# A minibinder against a VapC family toxin

Our target was a type II toxin-antitoxin system VapC family toxin from Methanomicrobium sp.: MIIFDTNFLIDLTSRNKKVHERALKKYIELSTSGEILSTTFVSILELYKGAYRLTNTKAAIDLIYWITDLFVVIDFSDKYYDAYGQLSAQLKKIGLPVGKFDELIIAMAIINEAKIVTNDEGFQKVHRLNTYRNLELMTY

Our starting point was this 70-residue helical minibinder: NKYEEILEKQVEEIVEEFGVDPEYYEDRVKFMKKQLKKVSDNEELAKKLVKFFYNYLVFKAIQYKEEEEQ

Backbone model:
């Protein structure tokens, strides 16, 4: 299973040709791997938040629908509670700031034993921790 | 490829409806067709990609028109 992070989904819709094509190329590469291509409900929430900041909200929401259709969306479950709490507490203890949405994406990836596609340095810093060194990351 | 042809027809519709410069989309559409070729044996994915590409290009056309008005 592969989880694509929020910034990857944003990059798929980028006005910048180079940014858009880099993300699309990685998606197509992984689409032939036999892995389940997934994102989280967390990322979908973040995309909706961004859409309501735009002048043409409807066009943005329509595009989110078609982005979402390219992935298996991992929904909320109570199985993530304990992993999220442990992760959030460890990061706070060592003073490693990661956004709350990103913490939840990482917790969901740990529970699902998923690889994460991300360019975010916060995810890289979590991966370097001994407890989370088995968290697989791919950049794009 | 059937989905490349669908995409070309959809681009013609976007150019006509929104009055966008077809040369602006030419290079993007070329790259999109290349991706559709790579997944041509996966019909389910090819259908989803064509729908995504169409809506992405429509979204860009809307943004382009909004910037012209500003």
């Amino acid at each position: 299973m592969i989880i694509f992070d929020t910034n990857f989904l944003i990059d798929l819709t980028s006005r910048n040709k180079k940014v858009h094509e880099r993300a699309l190329k990685k998606y197509i590469e992984l689409s032939t791997s036999g892995e389940i291509l997934s994102t989280t409900f967390v990322s979908i929430l973040e995309l909706y938040k961004g859409a309501y900041r735009l002048t043409n909200t409807k066009a943005a929401i329509d595009l989110i629908y078609w982005i979402t259709d390219l992935f298996v969306v991992i929904d909320f479950s109570d199985k993530y509670y304990d992993a999220y709490g442990q992760l959030s507490a460890q990061l706070k203890k060592i003073g490693l700031p990661v956004g709350k949405f990103d913490e939840l994406i990482i917790a969901m990836a740990i529970i699902n034993e998923a690889k994460i596609v991300t360019n975010d340095e916060g995810f890289q810093k979590v991966h370097r921790l001994n407890t989370y060194r088995n968290l697989e990351l791919m950049t794009y | 490829n059937k989905y490349e042809e669908i995409l070309e027809k959809q681009v013609e519709e976007i150019v006509e409806e929104f009055g966008v410069d077809p040369e602006y989309y030419e290079d993007r559409v070329k790259f999109m067709k290349k991706q559709l070729k790579k997944v041509s044996d996966n019909e389910e994915l090819a259908k989803k990609l064509v729908k995504f590409f169409y809506n992405y290009l429509v979204f860009k056309a809307i943004q382009y028109k909004e910037e012209e008005e500003q």

Let's begin with the site. The binder's second helix lay along the target's Lys17, Glu21, Leu24 and Ile28. Its third helix ran from the target's Tyr27, across a hydrophobic patch including Leu63, Trp66 and Leu70, to the loop carrying Ser14 and Arg15. Every structure and binding outcome here was computed, not measured. Each mutant was made from, and compared with, the working design, meaning the best one so far.

## Around the target's Arg15 loop

Modelling K60F suggested better binding to the target. The binder's Lys60 had packed against the target's Arg15, while Phe60 reached both Arg15 and Ser14. Plausibly, the ring covered the loop better and removed a positive charge from beside an arginine. This mutant became the working design.

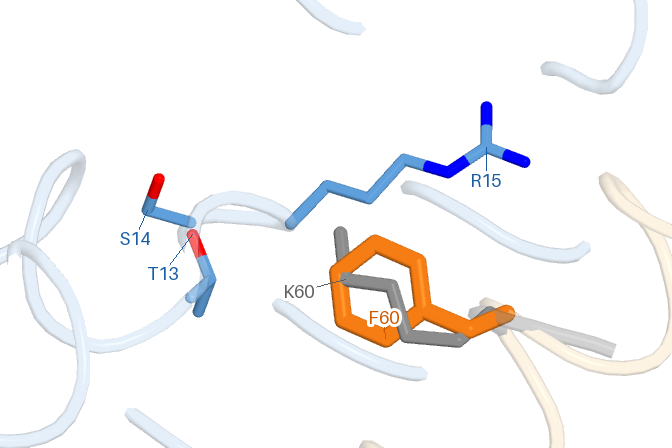
K60F beside the target's Thr13, Ser14 and Arg15, with the old side chain gray, the new one orange and target residues blue. Only one of the repeated predictions is pictured each time, with dashes for its possible hydrogen bonds; the description keeps to bonds found in a majority of the models.

With N1S+N55A+F59L in place, the target was engaged about as well as before, by prediction. Binder position 1 made no steady contact either way. Ala55 gave up a hydrogen bond to the target's Trp66 but packed against Trp66 and Leu63, while Leu59 kept Ala59 and lost Ala60 and Leu63. We stayed with the working design, as after every tie or decline.

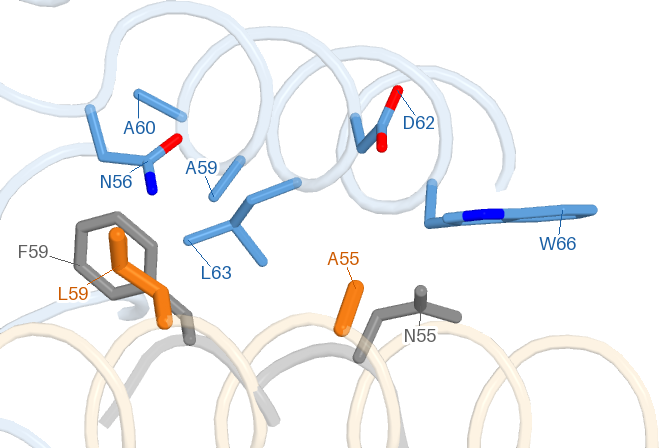
N55A and F59L near the target's Ala59, Ala60, Leu63 and Trp66.

Following R28H, the binder was expected to bind less tightly. Its Arg28 had hydrogen-bonded to the backbone of the target's Arg15 and packed against Lys17. Histidine kept only the packing, probably being too short to reach that backbone.

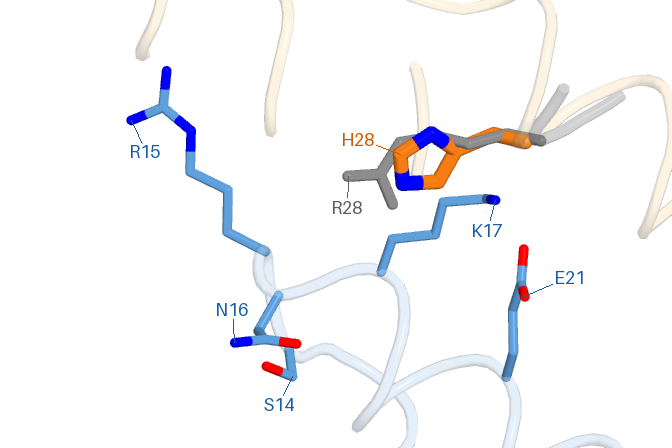
R28H near the target's Arg15 and Lys17.

## The central patch and its edges

For F31W+F53L+Y56L, predicted affinity showed no real departure from the working design. The binder's Trp31 kept the target's Glu21 and Leu24, but Leu53 only grazed Leu24. Leu56 traded tyrosine's contact with His20 and its hydrogen bond to the Ser14 backbone for packing on Leu63, while keeping Thr13. Gains and losses may have cancelled.

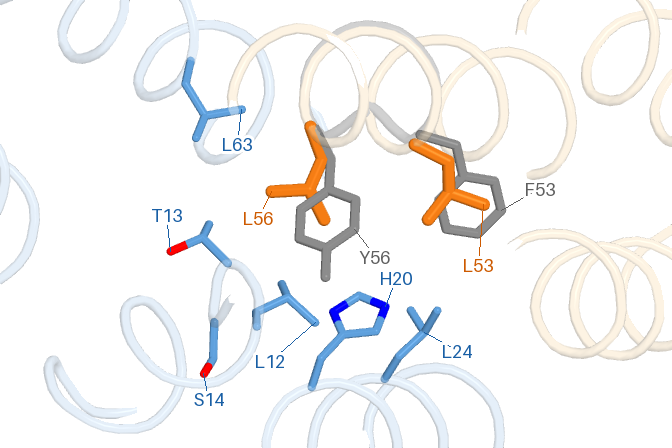
F53L and Y56L near the target's Thr13, His20, Leu24 and Leu63.

The I62A form of the binder gripped the target about as tightly in the model. Ile62 had only brushed the target's Asn56 and Ala59, so alanine's lack of steady contact apparently cost little.

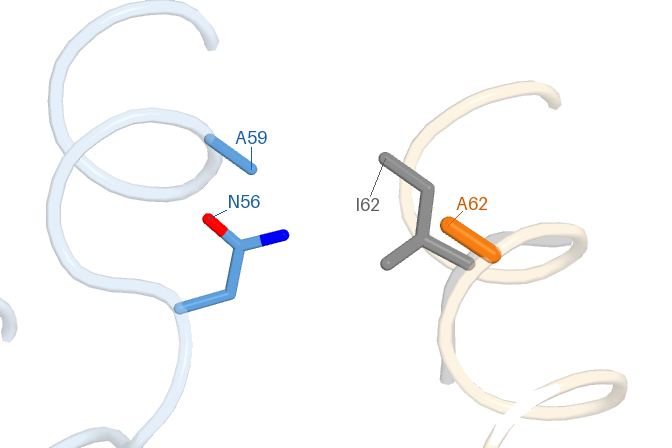
I62A near the target's Asn56 and Ala59.

Modelling Y56I+F59Q+E67Q suggested poorer binding. The binder's Ile56 lost the hydrogen bond to the target's Ser14 and made only glancing contacts. Polar Gln59 gave up phenylalanine's packing on Ala59, Ala60 and Leu63, and Gln67 reduced a salt bridge with Arg15 to a hydrogen bond. Any of these could have contributed.

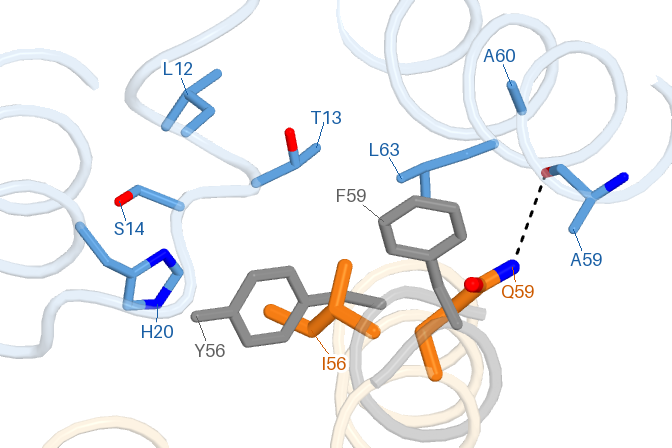
Y56I and F59Q near the target's Thr13, His20, Ala59 and Leu63.

With Q35Y in place, predicted engagement was worse. Like glutamine, the binder's Tyr35 packed against the target's Leu24 and Ile28, and it added Lys25. But the binder's Lys38 lost Ile28 and its Leu49 lost Leu70, so the ring may have disturbed the surrounding fit.

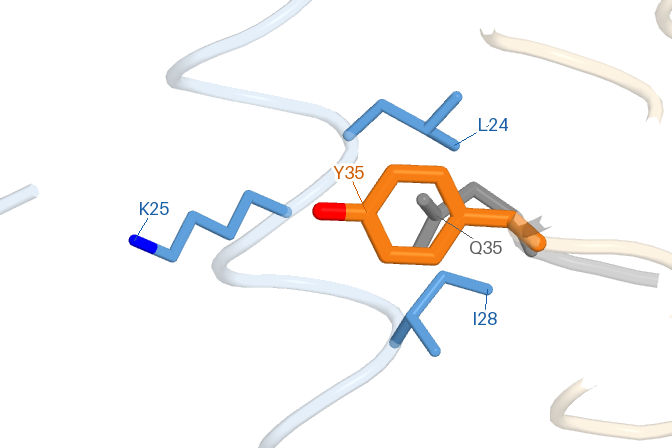
Q35Y beside the target's Leu24, Lys25 and Ile28.

Following N55V+I62T+Y64E, the binder was expected to bind about as tightly as the working design. Its Val55 packed against the target's Leu63 and Trp66, and again the hydrogen bond to Trp66 seemed dispensable. Binder positions 62 and 64 hardly reached the target before or after.

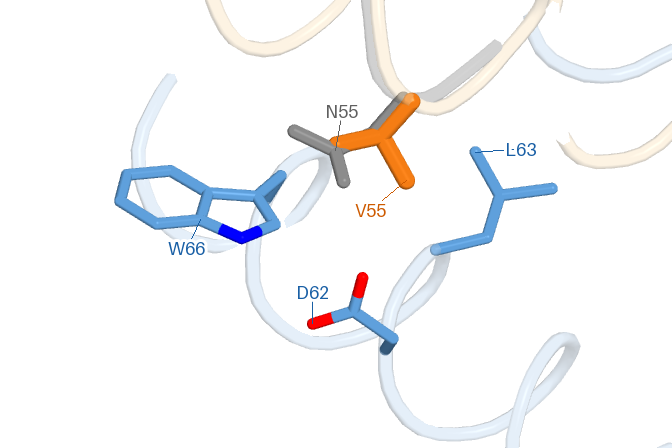
N55V near the target's Leu63 and Trp66.

For K38E+F60H+Y64I, predicted affinity was essentially unchanged. The binder's Glu38 loosened the contact with the target's Ile28, and position 64 still only skimmed Arg15. His60 lost the packing on Ser14 but stayed against Arg15 and hydrogen-bonded to the Thr13 backbone, so another flat ring seemed acceptable there.

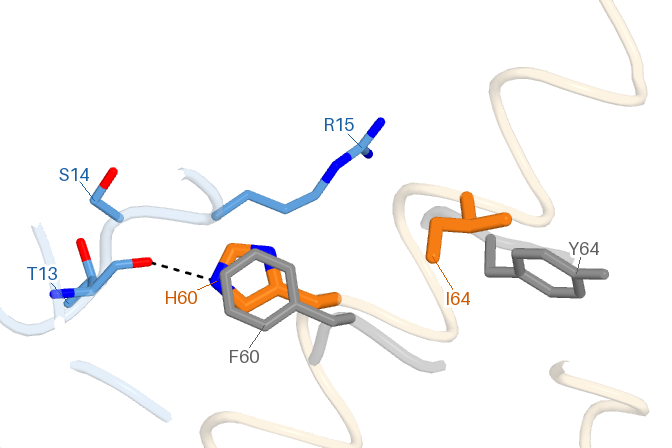
F60H and Y64I near the target's Thr13, Ser14 and Arg15.

## Near the target's Tyr27 and Ile28, and away from the site

The V39H form gripped the target less tightly in the model. The binder's His39 still touched the target's Ile28, but its neighbours let go: Gln35 of Leu24, Lys38 of Ile28, and Leu45 of Tyr27. A larger, polar ring probably fitted poorly where valine had sat.

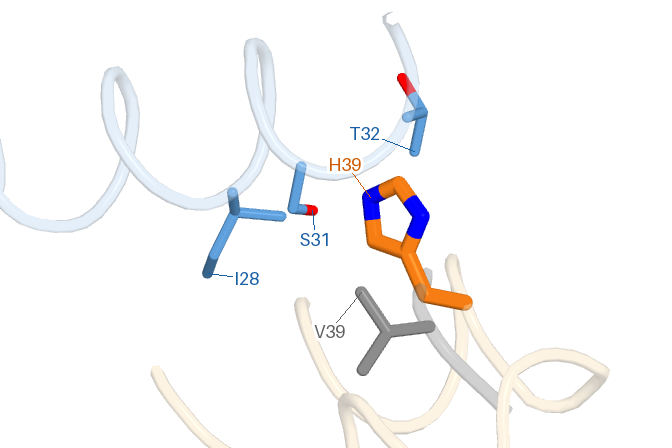
V39H near the target's Ile28 and Ser31.

Modelling E5K suggested unchanged binding. This charge reversal lay in the binder's first helix, where neither side chain made steady contact with the target.

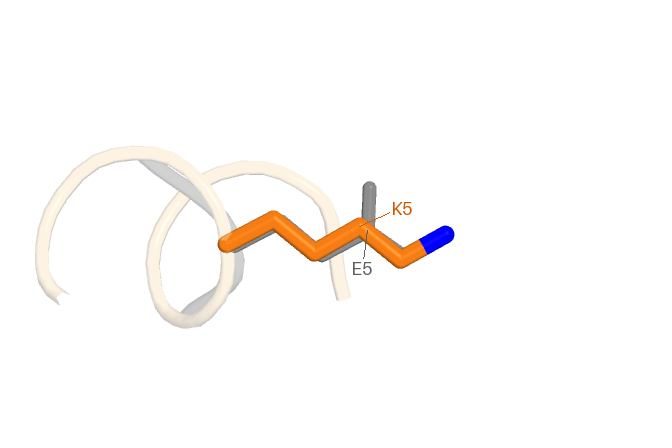
E5K, with no target residue close enough to be drawn.

With L45Y in place, the target was predicted to be engaged less well. The binder's Tyr45 kept leucine's contact with the target's Tyr27 and added packing and a hydrogen bond at Ser31. Its Leu49, however, lost Leu70. Here a new hydrogen bond apparently did not make up for disturbed hydrophobic packing.

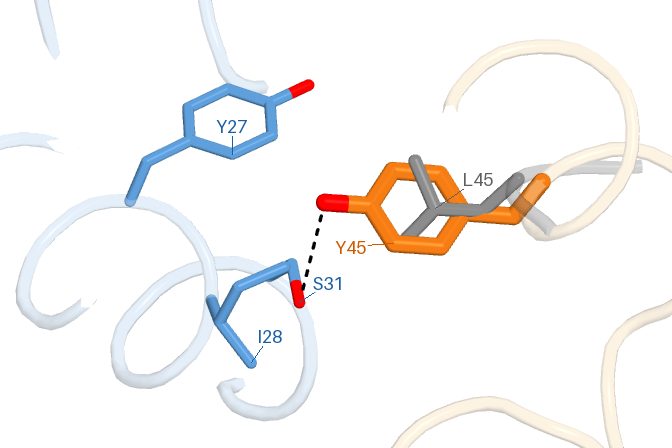
L45Y beside the target's Tyr27 and Ser31.

## The Arg15 loop and its surroundings

Following D27A+R28E+E67R, the binder was expected to bind less tightly. Its position 27 touched the target only lightly either way. Glu28 lost arginine's backbone hydrogen bond and all steady contact, while Arg67 replaced the salt bridge to the target's Arg15 with a like charge. Both were plausible causes.

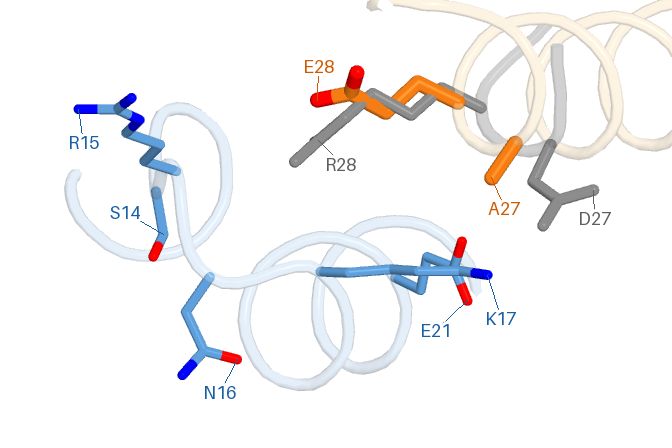
D27A and R28E near the target's Arg15, Lys17 and Glu21.

For N55A+Y56L+Y64T, predicted affinity improved on the working design. The binder's Ala55 packed against the target's Trp66 without the hydrogen bond, and Leu56 exchanged Ser14 and His20 for Leu63 while keeping Thr13. Thr64 hydrogen-bonded to Arg15, which tyrosine had only grazed. Elsewhere, the binder's Arg28 gained a hydrogen bond to the Ser14 backbone, Phe59 reached Leu54, and Phe60 reached Thr13.

N55A and Y56L had each appeared in a tied mutant, but none of these substitutions was tested alone, so the credit belonged to the set. We carried all three forward as the working design.

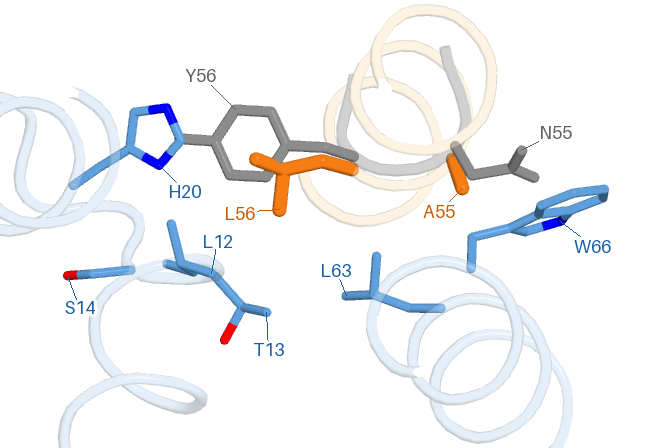
N55A and Y56L near the target's Thr13, Leu63 and Trp66.

The D41G form gripped the target about as tightly in the model. This binder loop position had no steady target contact as either aspartate or glycine.

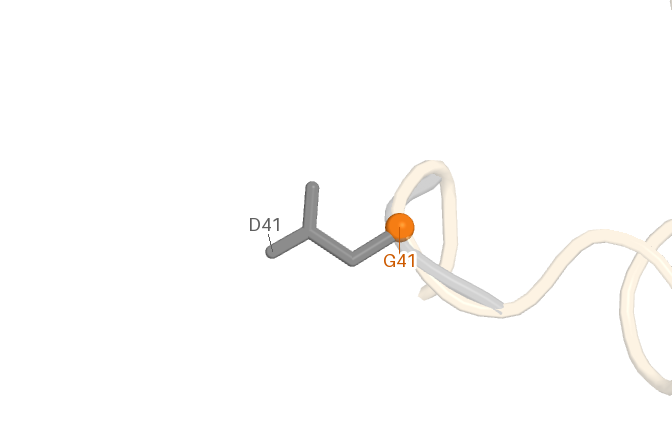
D41G, with no target residue close enough to be drawn.

## Along the binder's second and third helices

Modelling F31I suggested unchanged binding. The binder's Phe31 had covered the target's Glu21, Leu24 and Lys25, whereas isoleucine kept only Glu21. Neighbours may have compensated, as the binder's Gln35 picked up Lys25 and its Arg28 picked up His20.

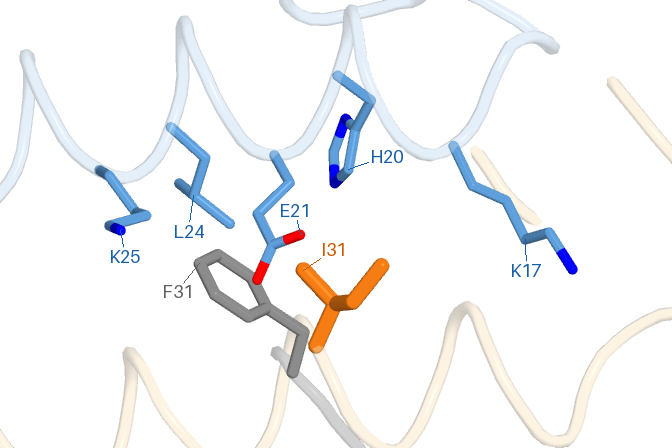
F31I near the target's Glu21, Leu24 and Lys25.

With F31P+L56E+F60S in place, predicted engagement was worse. The binder's Pro31 kept only the target's Glu21, and proline tends to distort a helix. Glu56 hydrogen-bonded to His20 but lost Leu63, bringing a charge to the hydrophobic patch. Little Ser60 surrendered most of phenylalanine's cover of the loop, and the binder's Arg28 lost its hydrogen bond to the Arg15 backbone. The effects could not be separated.

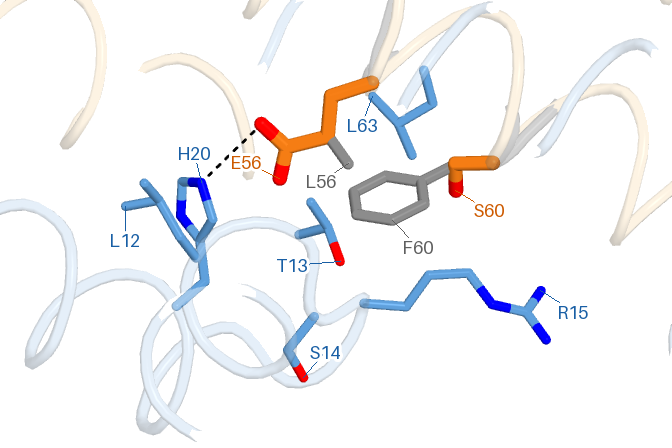
L56E and F60S near the target's Thr13, Arg15, His20 and Leu63.

Following D27E+L45W+K48H, the binder was expected to bind far less tightly. Its Asp27 formed a salt bridge with the target's Lys17 in the working design, and glutamate lost it. His48 still touched Asp69, though probably with less positive charge than lysine. Trp45 spread from Tyr27 onto Ser31 and Leu70, perhaps too much bulk, as with tyrosine. The contacts alone did not explain so large a drop.

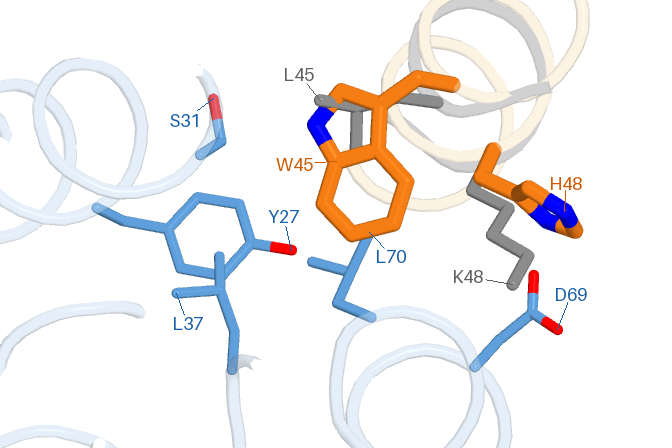
L45W and K48H near the target's Tyr27, Ser31, Asp69 and Leu70.

For V39Y+L45M+Q63D, predicted affinity fell far below that of the working design. The binder's Asp63 added a salt bridge to the target's Arg15 and a hydrogen bond to Asn56, and Tyr39 kept Ile28 while hydrogen-bonding to Ser31. But Met45 nearly lost Tyr27, and the binder's Lys38 lost Ile28, as it had with V39H. Disturbed packing at that end may have outweighed the new polar bonds.

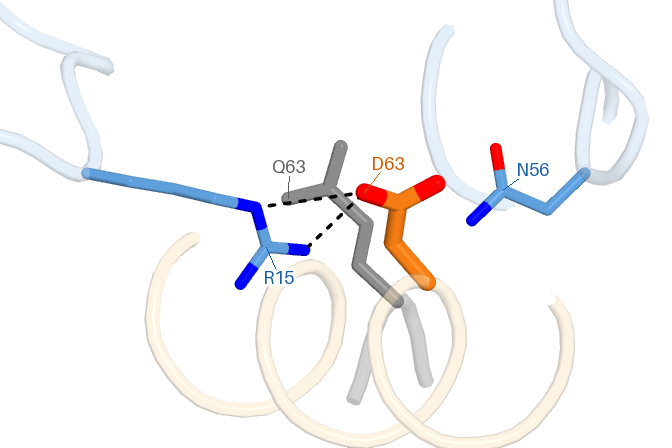
Q63D beside the target's Arg15 and Asn56.

## The complex as a whole

The best design overall carried N55A+Y56L+K60F+Y64T. It was predicted to bind better than the starting design, with a confidently modelled interface.

Its sequence was: NKYEEILEKQVEEIVEEFGVDPEYYEDRVKFMKKQLKKVSDNEELAKKLVKFFYALLVFFAIQTKEEEEQ

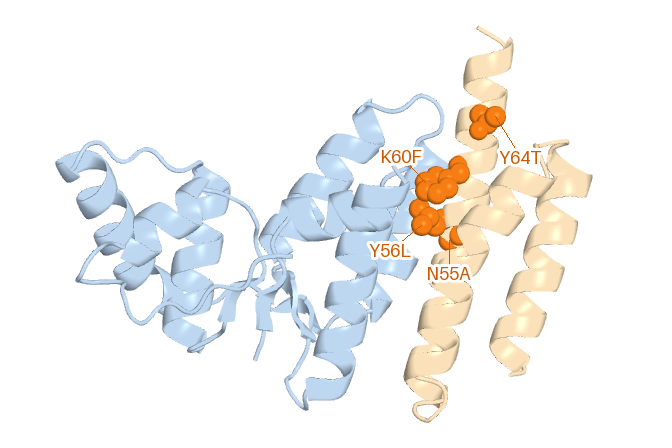
The final complex, with the target pale blue, the binder pale orange and the side chains that differ from the start as orange spheres.

So what did this target want? The predictions favored a hydrophobic centre, with the binder's Leu49, Phe52, Leu56 and Phe59 over the patch around the target's Leu63 and Leu70, and a small residue such as Ala55 against Trp66. Phe52 was never varied, so its role rested on contacts alone.

At the target's Arg15 loop, they favored a ring at binder position 60 and an arginine at 28 to reach the backbone. The best model also had Thr64 and acidic Glu67 meeting Arg15, and Asp27 pairing with Lys17, though none was tested alone. Binder positions 5, 31, 41 and 62 tolerated some change.

Near the target's Tyr27 and Ile28, the predictions favored keeping the binder's Gln35, Val39 and Leu45. The things to avoid were rings at those positions, even ones that added a hydrogen bond, the loss of Arg28 and, less certainly, polar or charged side chains at binder positions 56 and 59 or a positive charge facing Arg15.